An arginine stands out from a strand of this target, a calcium-binding protein from Roseibium sp. RKSG952, at a site otherwise rich in small side chains, tyrosines and aspartates. The binder facing it is a nanobody.

Target sequence: MSNSDDGITIEIDDGSGTVTFSDGTTGTFSDFESFVGTGSDDTFYADTGDTSYDGGDGTDTIDFSHEMGGVAVSLDEDGGSVRFHDGTTATFSNMEVVDGTEYNDIFYAGSGGYTISGDDGNDALYITSTEDYTITYSDDDDTSGTITFEDGSEVVFDSIENIYGGASDGTTVTDYDLY

Starting nanobody: QVQLVESGGGLVQAGGSLRLSCAASGRTSGLFPMGWFRQAQGKEREFVATIIFFIDLTYYTNSVKGRFTISRDDATNTVYLQMNSLKPEDTAIYYCAATDDYGTGGPDNPGEYDYWGQGTQVTVSS

This is the structural model for those sequences.
Amino acid sequence: MSNSDDGITIEIDDGSGTVTFSDGTTGTFSDFESFVGTGSDDTFYADTGDTSYDGGDGTDTIDFSHEMGGVAVSLDEDGGSVRFHDGTTATFSNMEVVDGTEYNDIFYAGSGGYTISGDDGNDALYITSTEDYTITYSDDDDTSGTITFEDGSEVVFDSIENIYGGASDGTTVTDYDLY
Amino acid sequence: QVQLVESGGGLVQAGGSLRLSCAASGRTSGLFPMGWFRQAQGKEREFVATIIFFIDLTYYTNSVKGRFTISRDDATNTVYLQMNSLKPEDTAIYYCAATDDYGTGGPDNPGEYDYWGQGTQVTVSS
């Protein structure tokens, strides 16, 4: 299990950034286009622009909650990409946790082992896998649950108001062909 | 500020093919679902196909899969609907639709699309 006490928090704001280390000390930076985390649990507060983020080892979070509009996020086994409200995009890899915005967000995910939170807003998750899957909702919250794929990987979700996928498992999805 | 213009409709015999085009103009940055809906006389507007530009995923209503193909040309902000093996029941006005908002009600919900074309008539004779 990763030691979250050794991780860093990186926050991007309008072309500049702050890194906060596990002991509470901070540094600042500017003009970086890529960020690489530590071997521990790291958190990246992303901002618009062409940036790449690599969480490294550990359980790492990319967090969009500081954005001024909703995001569209695509996730696969090799990593992910995000389209921001201003149309710019970023890429990320080695992230296990994805936190949305307070706005309407769209997540596209298949097998790959992610934890996804939509946070506030009306959020949707599109299941992009062609594998069979099962959705198990939380007992008292139909916006949270776990999607289990044939390969045993899981997407754990919360604060997702709508889930869409193919017709493979018969859950309440529209009958579409995935690309 | 976005305008969508369909073309390519017409009269065709059953078994034939047509290719519809939808050209987007104006402020087209940020458009990321674009799709096709159709409305036959006396019926509600129904979903046909959509493409998600961001990741190039495509969605089709069941009655057209294997016969229709949606595609896009990023350089011209144009989406195409190749319609093969046409049937009389495909007769309808075909509308292009798009949005730049992050709508979450699904690709088949016309309420999730902010911009619509004027429509192009497709008539398939038996």
């Amino acid at each position: 299990m990763s030691n979250s006490d050794d991780g860093i928090t990186i926050e991007i704001d309008d072309g500049s950034g702050t890194v906060t280390f596990s002991d509470g000390t901070t540094g600042t930076f500017s003009d970086f286009e890529s960020f690489v985390g530590t071997g521990s649990d790291d958190t990246f507060y992303a901002d618009t622009g062409d940036t790449s983020y690599d969480g490294g080892d550990g359980t790492d979070t990319i967090d969009f909650s500081h954005e001024m509009g909703g995001v569209a996020v695509s996730l696969d086994e090799d990593g992910g990409s995000v389209r921001f409200h201003d149309g710019t995009t970023a890429t990320f890899s080695n992230m296990e946790v994805v936190d949305g915005t307070e706005y309407n967000d769209i997540f596209y995910a298949g097998s790959g082992g992610y934890t996804i939170s939509g946070d506030d807003g009306n959020d949707a998750l599109y299941i992009t896998s062609t594998e069979d899957y099962t959705i198990t909702y939380s007992d008292d919250d139909d916006t949270s649950g776990t999607i289990t794929f044939e390969d045993g990987s899981e997407v754990v979700f919360d604060s997702i108001e709508n889930i869409y996928g193919g017709a493979s498992d018969g859950t309440t999805v529209t009958d579409y062909d995935l690309y | 500020q976005v305008q969508l213009v369909e073309s390519g409709g017409g009269l065709v015999q059953a078994g034939g093919s047509l290719r519809l085009s939808c050209a987007a103009s104006g402020r087209t940055s940020g458009l990321f679902p674009m799709g096709w809906f159709r409305q036959a006389q006396g019926k509600e507007r129904e979903f046909v196909a959509t493409i998600i530009f961001f990741i190039d995923l495509t969605y089709y209503t069941n009655s057209v899969k294997g016969r229709f193909t949606i595609s896009r040309d990023d350089a011209t902000n144009t989406v195409y609907l190749q319609m093969n093996s046409l049937k009389p029941e495909d007769t309808a006005i075909y509308y292009c639709a798009a949005t730049d908002d992050y709508g979450t009600g699904g690709p088949d919900n016309p309420g999730e699309y902010d911009y619509w074309g004027q429509g192009t008539q497709v008539t398939v004779s038996s």

All structures and outcomes here are computed, so statements about binding describe predicted interfaces that no experiment has checked. Numbering is sequential along each chain, not an antibody scheme.

The arginine is the target's Arg83, and all three binding loops, CDR1, CDR2 and CDR3, reach it. Each trial edits the working design, meaning the best so far, and is compared with it.

What happens in CDR2 if we change Asp56 to Leu and Thr58 to Arg? Asp56 grazes the target's Tyr179, and Thr58 hydrogen-bonds with it, backbone to backbone. The variant underperforms in silico and is dropped. It cannot be placed reliably on the target, so no contacts explain the loss.

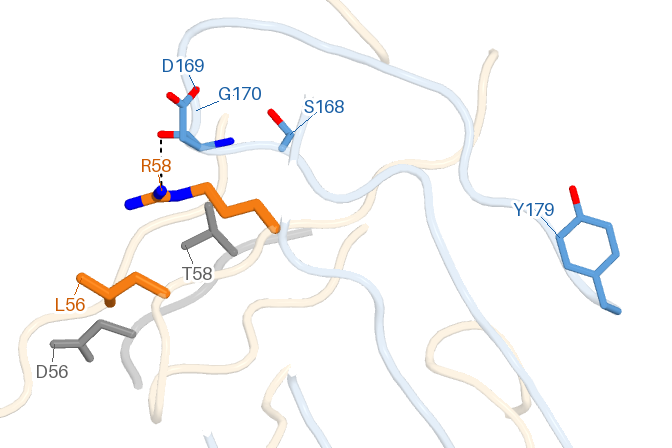
Asp56 to Leu and Thr58 to Arg, with old side chains gray, new ones orange, and the target's Ser168, Asp169 and Tyr179 blue. Only one of the repeated predictions is pictured each time, with dashes for its possible hydrogen bonds; some don't hold up in repeat predictions, and the text doesn't count them.

Does added bulk help, with Phe54 to Trp and Gly103 to Gln? In CDR2, Phe54 rests on the target's Ala72, Ser74 and Arg83, while Gly103 in CDR3 skims the target's Ile106. Predicted binding is about the same, and neither edit is kept. Trp54 also reaches the target's Val73, Ser81, Val82 and Tyr108, and the Gln103 backbone bonds to the target's Tyr126. The binder's Asp108 leaves the target's Tyr176, perhaps offsetting these gains.

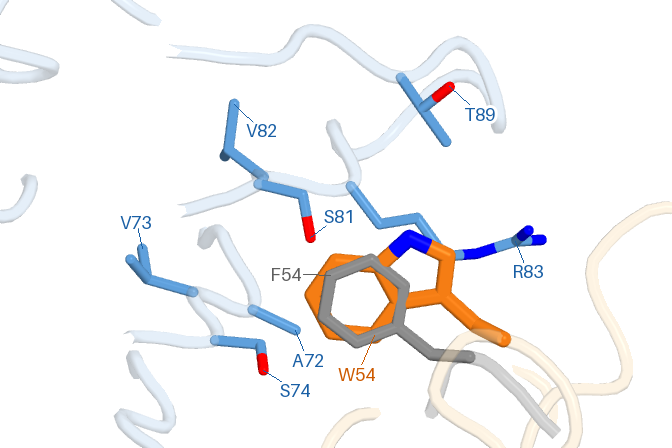
Phe54 to Trp, with the target's Ala72, Ser74, Ser81 and Arg83.

How does CDR3 respond to Tyr102 to Phe, Thr104 to Val and Pro107 to Tyr? Tyr102 covers the target's Gly70 through Ala72 and Ile106, and bonds to its Arg83 backbone. Thr104 hydrogen-bonds to the target's Asn122 and Tyr164, and Pro107 lies against the target's Tyr126 and Tyr176. The result is inferior by the score, has no dependable placement and is discarded. Lost hydroxyl bonds or crowding by the new ring could be responsible.

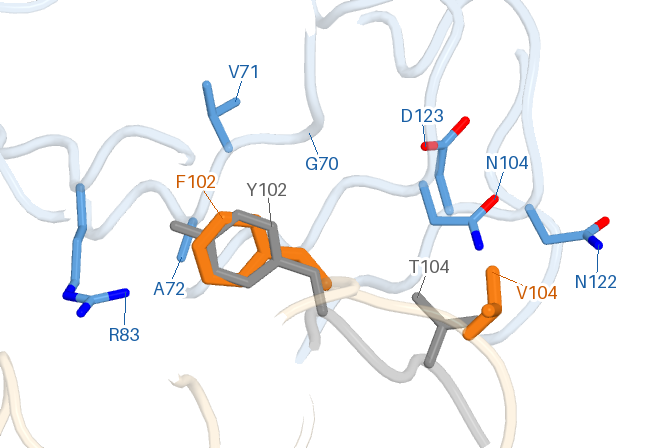
Tyr102 to Phe and Thr104 to Val, with the target's Val71, Arg83 and Asn122.

What about Ile55 to Lys with Pro107 to Val? Ile55 in CDR2 touches the target's Ser74 and Tyr108, and the proline meets the target's Tyr126 and Tyr176. The pair is predicted to diminish binding and is set aside. With the complex uncertain, neither edit can be singled out.

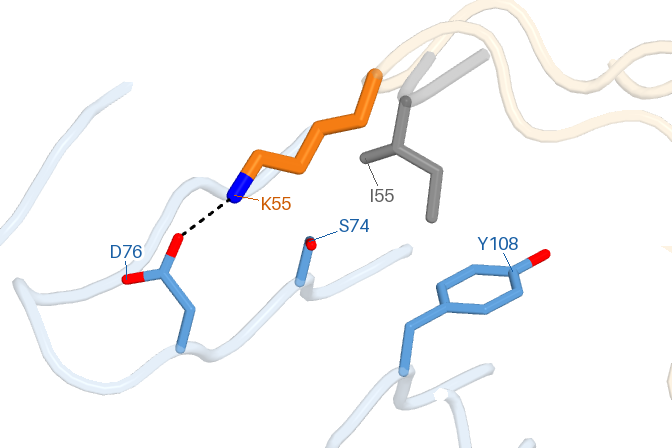
Ile55 to Lys, with the target's Ser74, Asp76 and Tyr108.

And if Ile55 to Lys accompanies Phe54 to Trp? Together the original residues span the target's Ala72, Ser74, Arg83 and Tyr108. By the model this variant is less likely to bind, and it finds no convincing position, so the working design stays. Lysine is common to this loss and the previous one, suggesting that a flexible, charged side chain replaces isoleucine poorly against the target's Tyr108 ring.

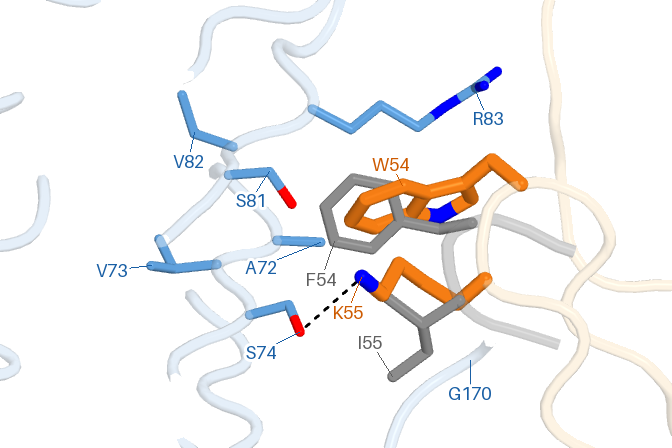
Phe54 to Trp and Ile55 to Lys, with the target's Ala72, Ser74 and Arg83.

Can one side chain grow while another shrinks, as in Leu31 to Phe and Ile52 to Val? Leu31 in CDR1 brushes the target's Arg83, and Ile52 in CDR2 leans on the target's Tyr108. The modelled interaction gets weaker, and both edits are dropped. No trustworthy structure emerges to show why.

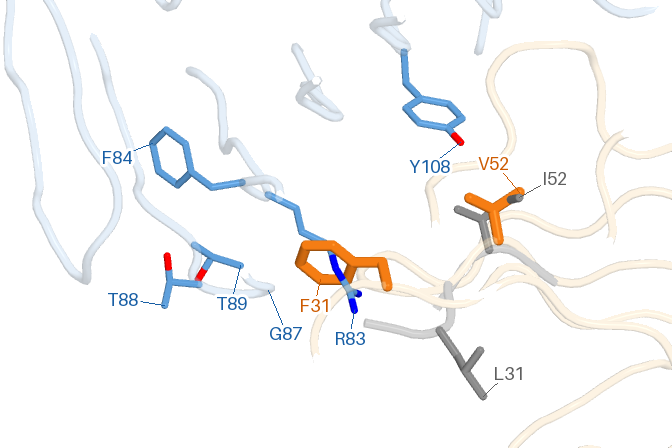
Leu31 to Phe and Ile52 to Val, laid onto the earlier design's pose, with the target's Arg83, Thr89 and Tyr108.

What comes of combining Gly103 to Gln with Pro107 to Val? The glycine hardly reaches the target's Ile106, while the proline sits against the target's Tyr126 and Tyr176. This pair outperforms the start in silico by a wide margin and becomes the working design. Both new residues bond through their backbones to the target's Tyr126, and valine retains proline's tyrosine contacts. Elsewhere, the binder's Gly106 backbone bonds to the target's Tyr164 and the binder's Phe32 meets the target's Tyr108, though Thr104 in CDR3 leaves the target's Asp123. Valine has the backbone NH that proline lacks, which may help the loop settle. Neither edit brought a gain with its earlier partner, so the credit belongs to the pair.

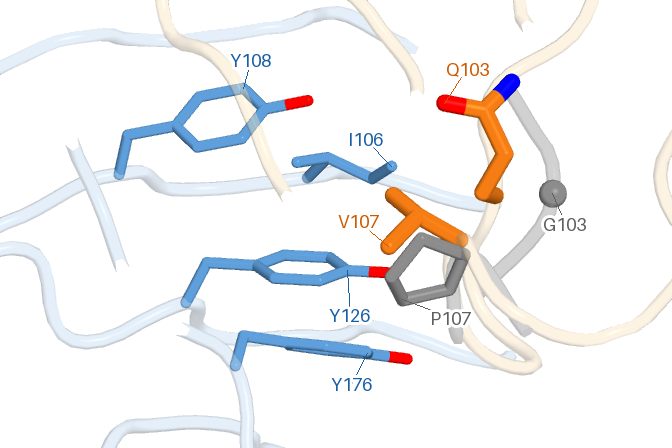
Gly103 to Gln and Pro107 to Val, with the target's Ile106, Tyr126 and Tyr176.

Do Asp100 to Pro and Asp108 to Tyr suit the same loop? Asp100 has no lasting contact, whereas Asp108 rests on the target's Tyr176. The variant is far inferior by the score and is not kept. The new tyrosine only grazes the target's Tyr164 and Val173, and the target's Tyr176 loses the binder's Tyr59 and Val107. A stiffer backbone or a bulkier side chain may disturb this edge of the interface.

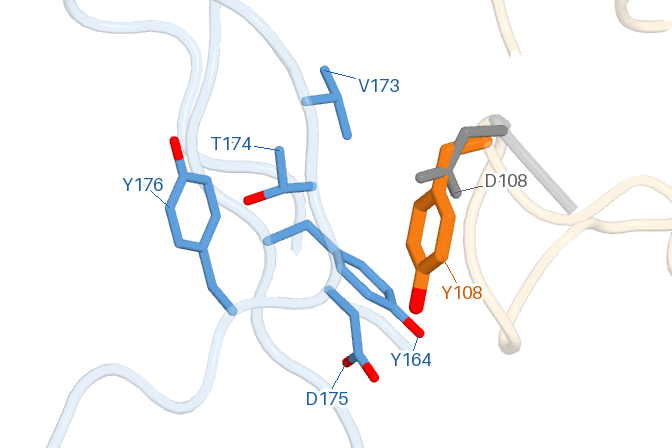
Asp108 to Tyr, with the target's Tyr164, Val173 and Tyr176.

What if each loop takes an edit: Gly30 to Leu, Phe54 to Trp and Tyr102 to Phe? Gly30 bonds through its backbone to the target's Arg83, Phe54 covers the target's strands around Ser74 and Ser81, and Tyr102 hydrogen-bonds to the target's Gly70 and Arg83. The set is predicted to boost binding and is carried forward. Leu30 keeps the backbone bond and reaches the target's Asp86. Trp54 adds a hydrogen bond to the target's Ser81 and contact with its Tyr108. Phe102 gives up the hydroxyl's bonds but keeps the ring's contacts. Broader packing plausibly outweighs that loss, although no edit is isolated.

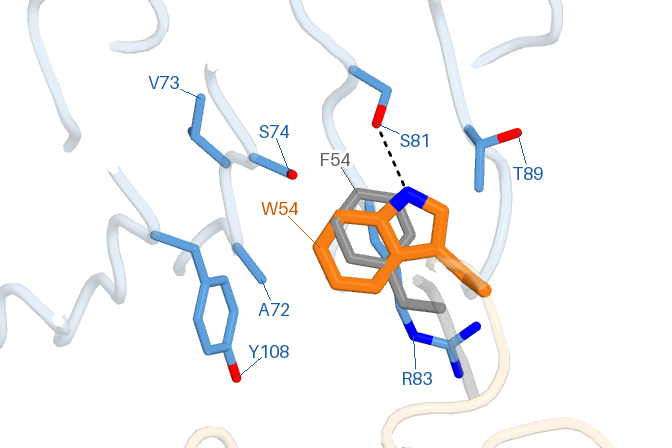
Phe54 to Trp, with the target's Ser74, Ser81, Arg83 and Tyr108.

How do Ser29 to Thr, Leu57 to Phe and Gly106 to Phe fare? Ser29 in CDR1 skims the target's Arg83, Leu57 in CDR2 touches the target's Tyr108, and the Gly106 backbone bonds to the target's Tyr126 and Tyr164. The modelled interaction gets much weaker, and the edits are discarded. There is no reliable complex to inspect, but a ring replacing glycine could obstruct the backbone's close approach.

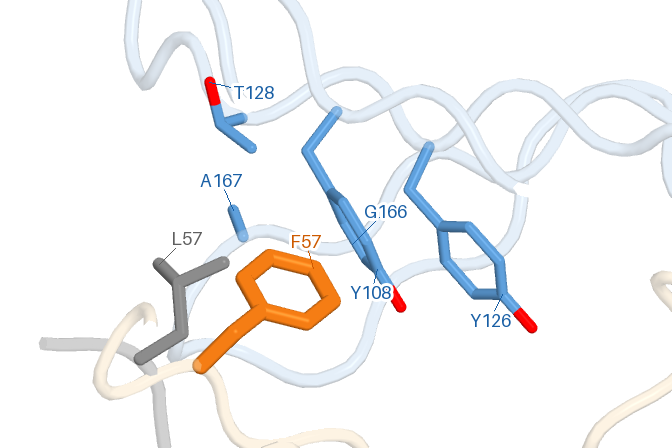
Leu57 to Phe, with the target's Tyr108, Tyr126 and Thr128.

What follows from Thr104 to Tyr with Gly106 to Ala? Thr104 nestles against the target's Asn122 and Ala124, bonding to that asparagine and, by its backbone, to the target's Asn162 and Tyr164. Gly106 bonds to the target's Tyr126 and Tyr164. The variant underperforms heavily in silico and is dropped. Of threonine's partners, the tyrosine retains only Asn122, and the alanine merely brushes glycine's. The binder's Gln103 and Gly105 also lose their bonds to the target's tyrosines, suggesting that this turn has little room for bulk.

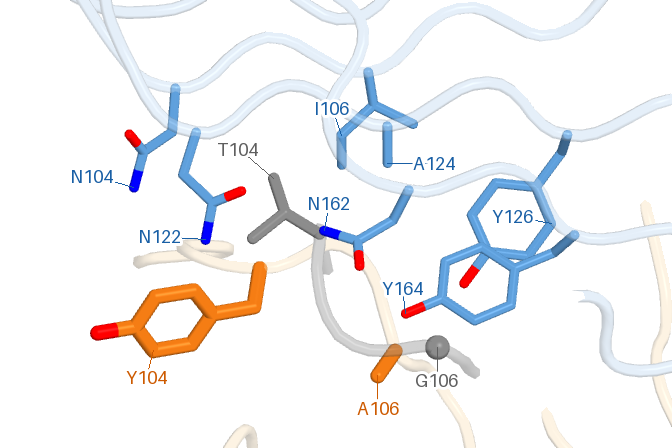
Thr104 to Tyr and Gly106 to Ala, with the target's Asn122, Tyr126 and Tyr164.

Would Gln103 to Tyr and Thr104 to Lys serve this turn? The Gln103 backbone holds the target's Tyr126, while Thr104 sits on the target's Asn122 and Ala124. By the model this design is far less likely to bind, so the working design stands. Its placement is unresolved, though a long, charged lysine may fit threonine's niche badly.

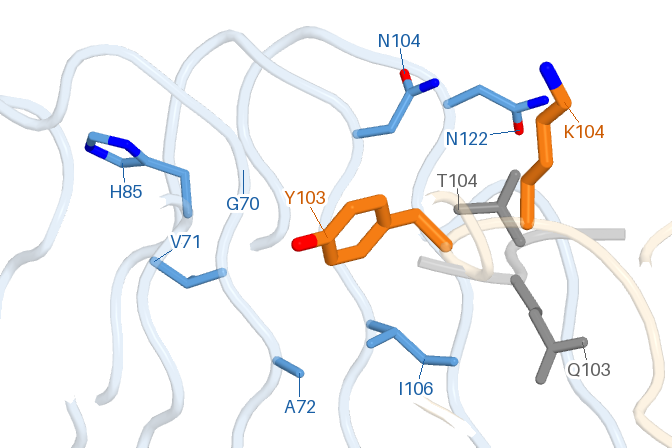
Gln103 to Tyr and Thr104 to Lys, with the target's Asn104, Ile106 and Asn122.

What is the effect of Phe32 to Ile with Thr104 to Pro? Phe32 in CDR1 contacts the target's Ala72, Arg83 and Tyr108, and Thr104 bonds to the target's Asn122, Asn162 and Tyr164. The edits are predicted to diminish binding sharply and are not kept. Ile32 scarcely reaches the target's Arg83. Pro104 touches the target's Asn104, Ile106 and Asn122 through Ala124, but makes none of threonine's hydrogen bonds. Its wider contact apparently cannot make up for losing those bonds along with the aromatic ring.

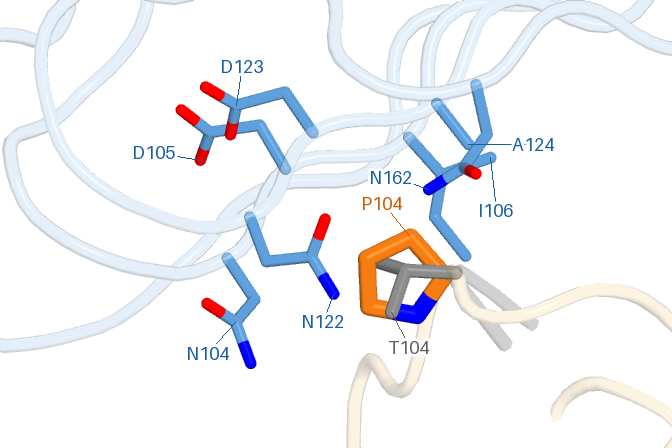
Thr104 to Pro, with the target's Asn104, Asn122, Ala124 and Asn162.

Does a more hydrophobic CDR3 help, with Gln103 to Ile and Val107 to Leu? Both existing residues bond by their backbones to the target's Tyr126, and valine also lies against that ring and the target's Val173. The variant is inferior by the score and is set aside. Ile103 keeps its bond, but the Leu107 backbone bonds to the target's Tyr176 instead. The binder's Gly105 and Phe32 lose the target's Tyr164 and Tyr108, respectively, perhaps because the loop sits differently.

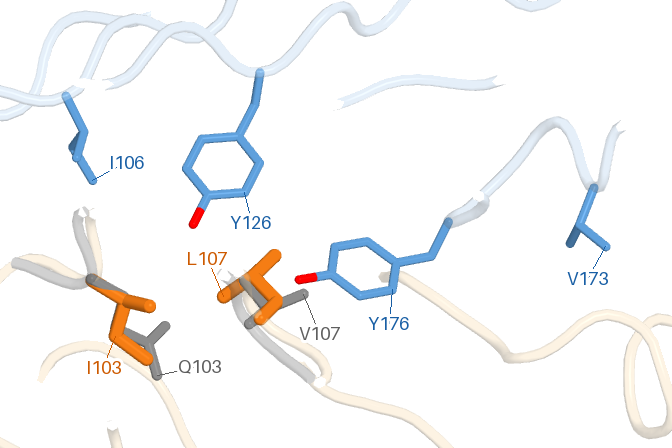
Gln103 to Ile and Val107 to Leu, with the target's Tyr126, Val173 and Tyr176.

What does trimming CDR2 do, through Trp54 to Phe and Asp56 to Gly? Trp54 spreads over the target's strands, bonding to its Ser81 and reaching its Tyr108, while Asp56 has no steady partner. The modelled interaction gets stronger, and both edits enter the working design. Phe54 keeps the packing except on the target's Tyr108 and loses the hydrogen bond, and Gly56 makes no lasting contact. The contacts therefore do not explain the gain. Glycine may ease the turn, or removing a negative charge may suit this acidic target.

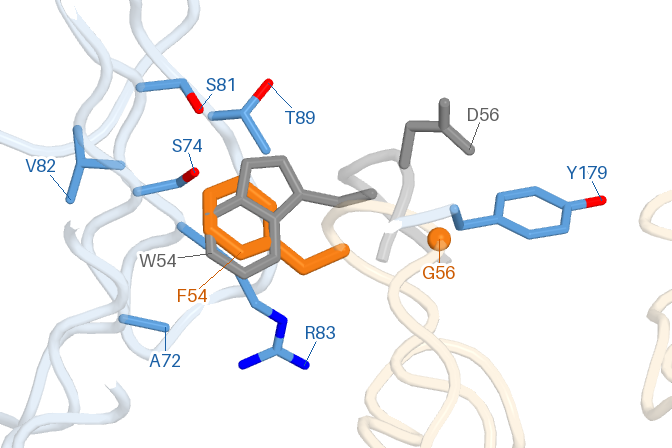
Trp54 to Phe and Asp56 to Gly, with the target's Ser74, Ser81, Arg83 and Tyr179.

How about Phe54 to Thr with Thr58 to Tyr? Phe54 covers the target's Ala72 through Ser74, Ser81 through Arg83, and Thr89, while Thr58 grazes the target's Asp177 and Tyr179. The variant greatly underperforms in silico and is discarded. The nanobody shifts, leaving Thr54 just brushing the target's Arg83 and Tyr58 against the target's Ser168 through Gly170. Threonine is probably too small to replace a ring across these strands, though the tyrosine may also drive the shift.

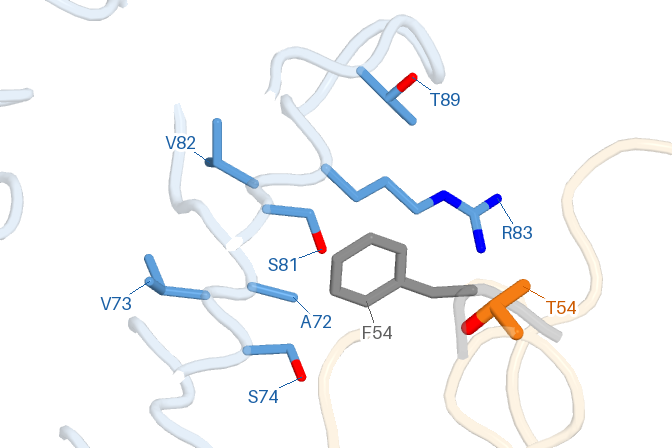
Phe54 to Thr, with the target's Ala72, Ser74, Arg83 and Thr89.

The best design overall carries Gly30 to Leu, Asp56 to Gly, Tyr102 to Phe, Gly103 to Gln and Pro107 to Val. It is far superior to the start by the score, and its interface is predicted with confidence.

Final nanobody: QVQLVESGGGLVQAGGSLRLSCAASGRTSLLFPMGWFRQAQGKEREFVATIIFFIGLTYYTNSVKGRFTISRDDATNTVYLQMNSLKPEDTAIYYCAATDDFQTGGVDNPGEYDYWGQGTQVTVSS

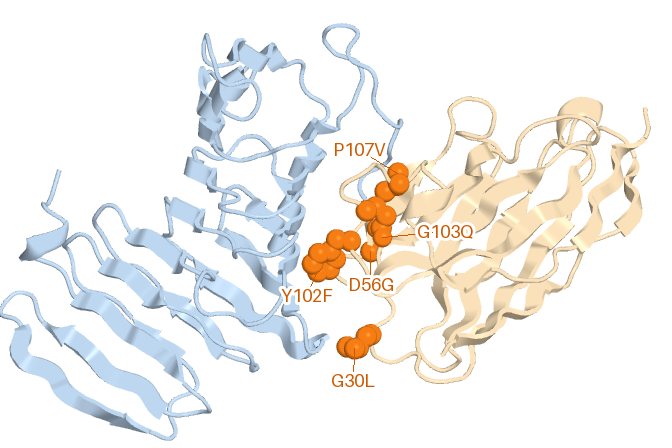
The whole final complex, with the target pale blue, the binder pale orange and the side chains that differ from the start as orange spheres.

The predictions favor a binder that lays aromatic rings, at its positions 32, 54 and 102, over the strands around the target's Ala72 and Arg83, and phenylalanine suffices at each. They also favor the binder's hydrophobic Ile55 and Leu57 against the target's Tyr108. At the edges, the binder's Leu30 meets the target's Arg83 and Asp86, the binder's Tyr59 rests on the target's Tyr126 and Tyr176, and framework Lys65 forms a salt bridge with the target's Asp177.

In CDR3, the preference is for a backbone that can hydrogen-bond to the target's Tyr126, Asn162 and Tyr164, best supplied here by Gln103, a compact Thr104, Gly105, Gly106 and Val107. Because edits came in groups, the warnings are inferences, but the predictions favor avoiding lysine at binder position 55, loss of the ring at 32 or 54, bulk or proline at 104, and any side chain at 106.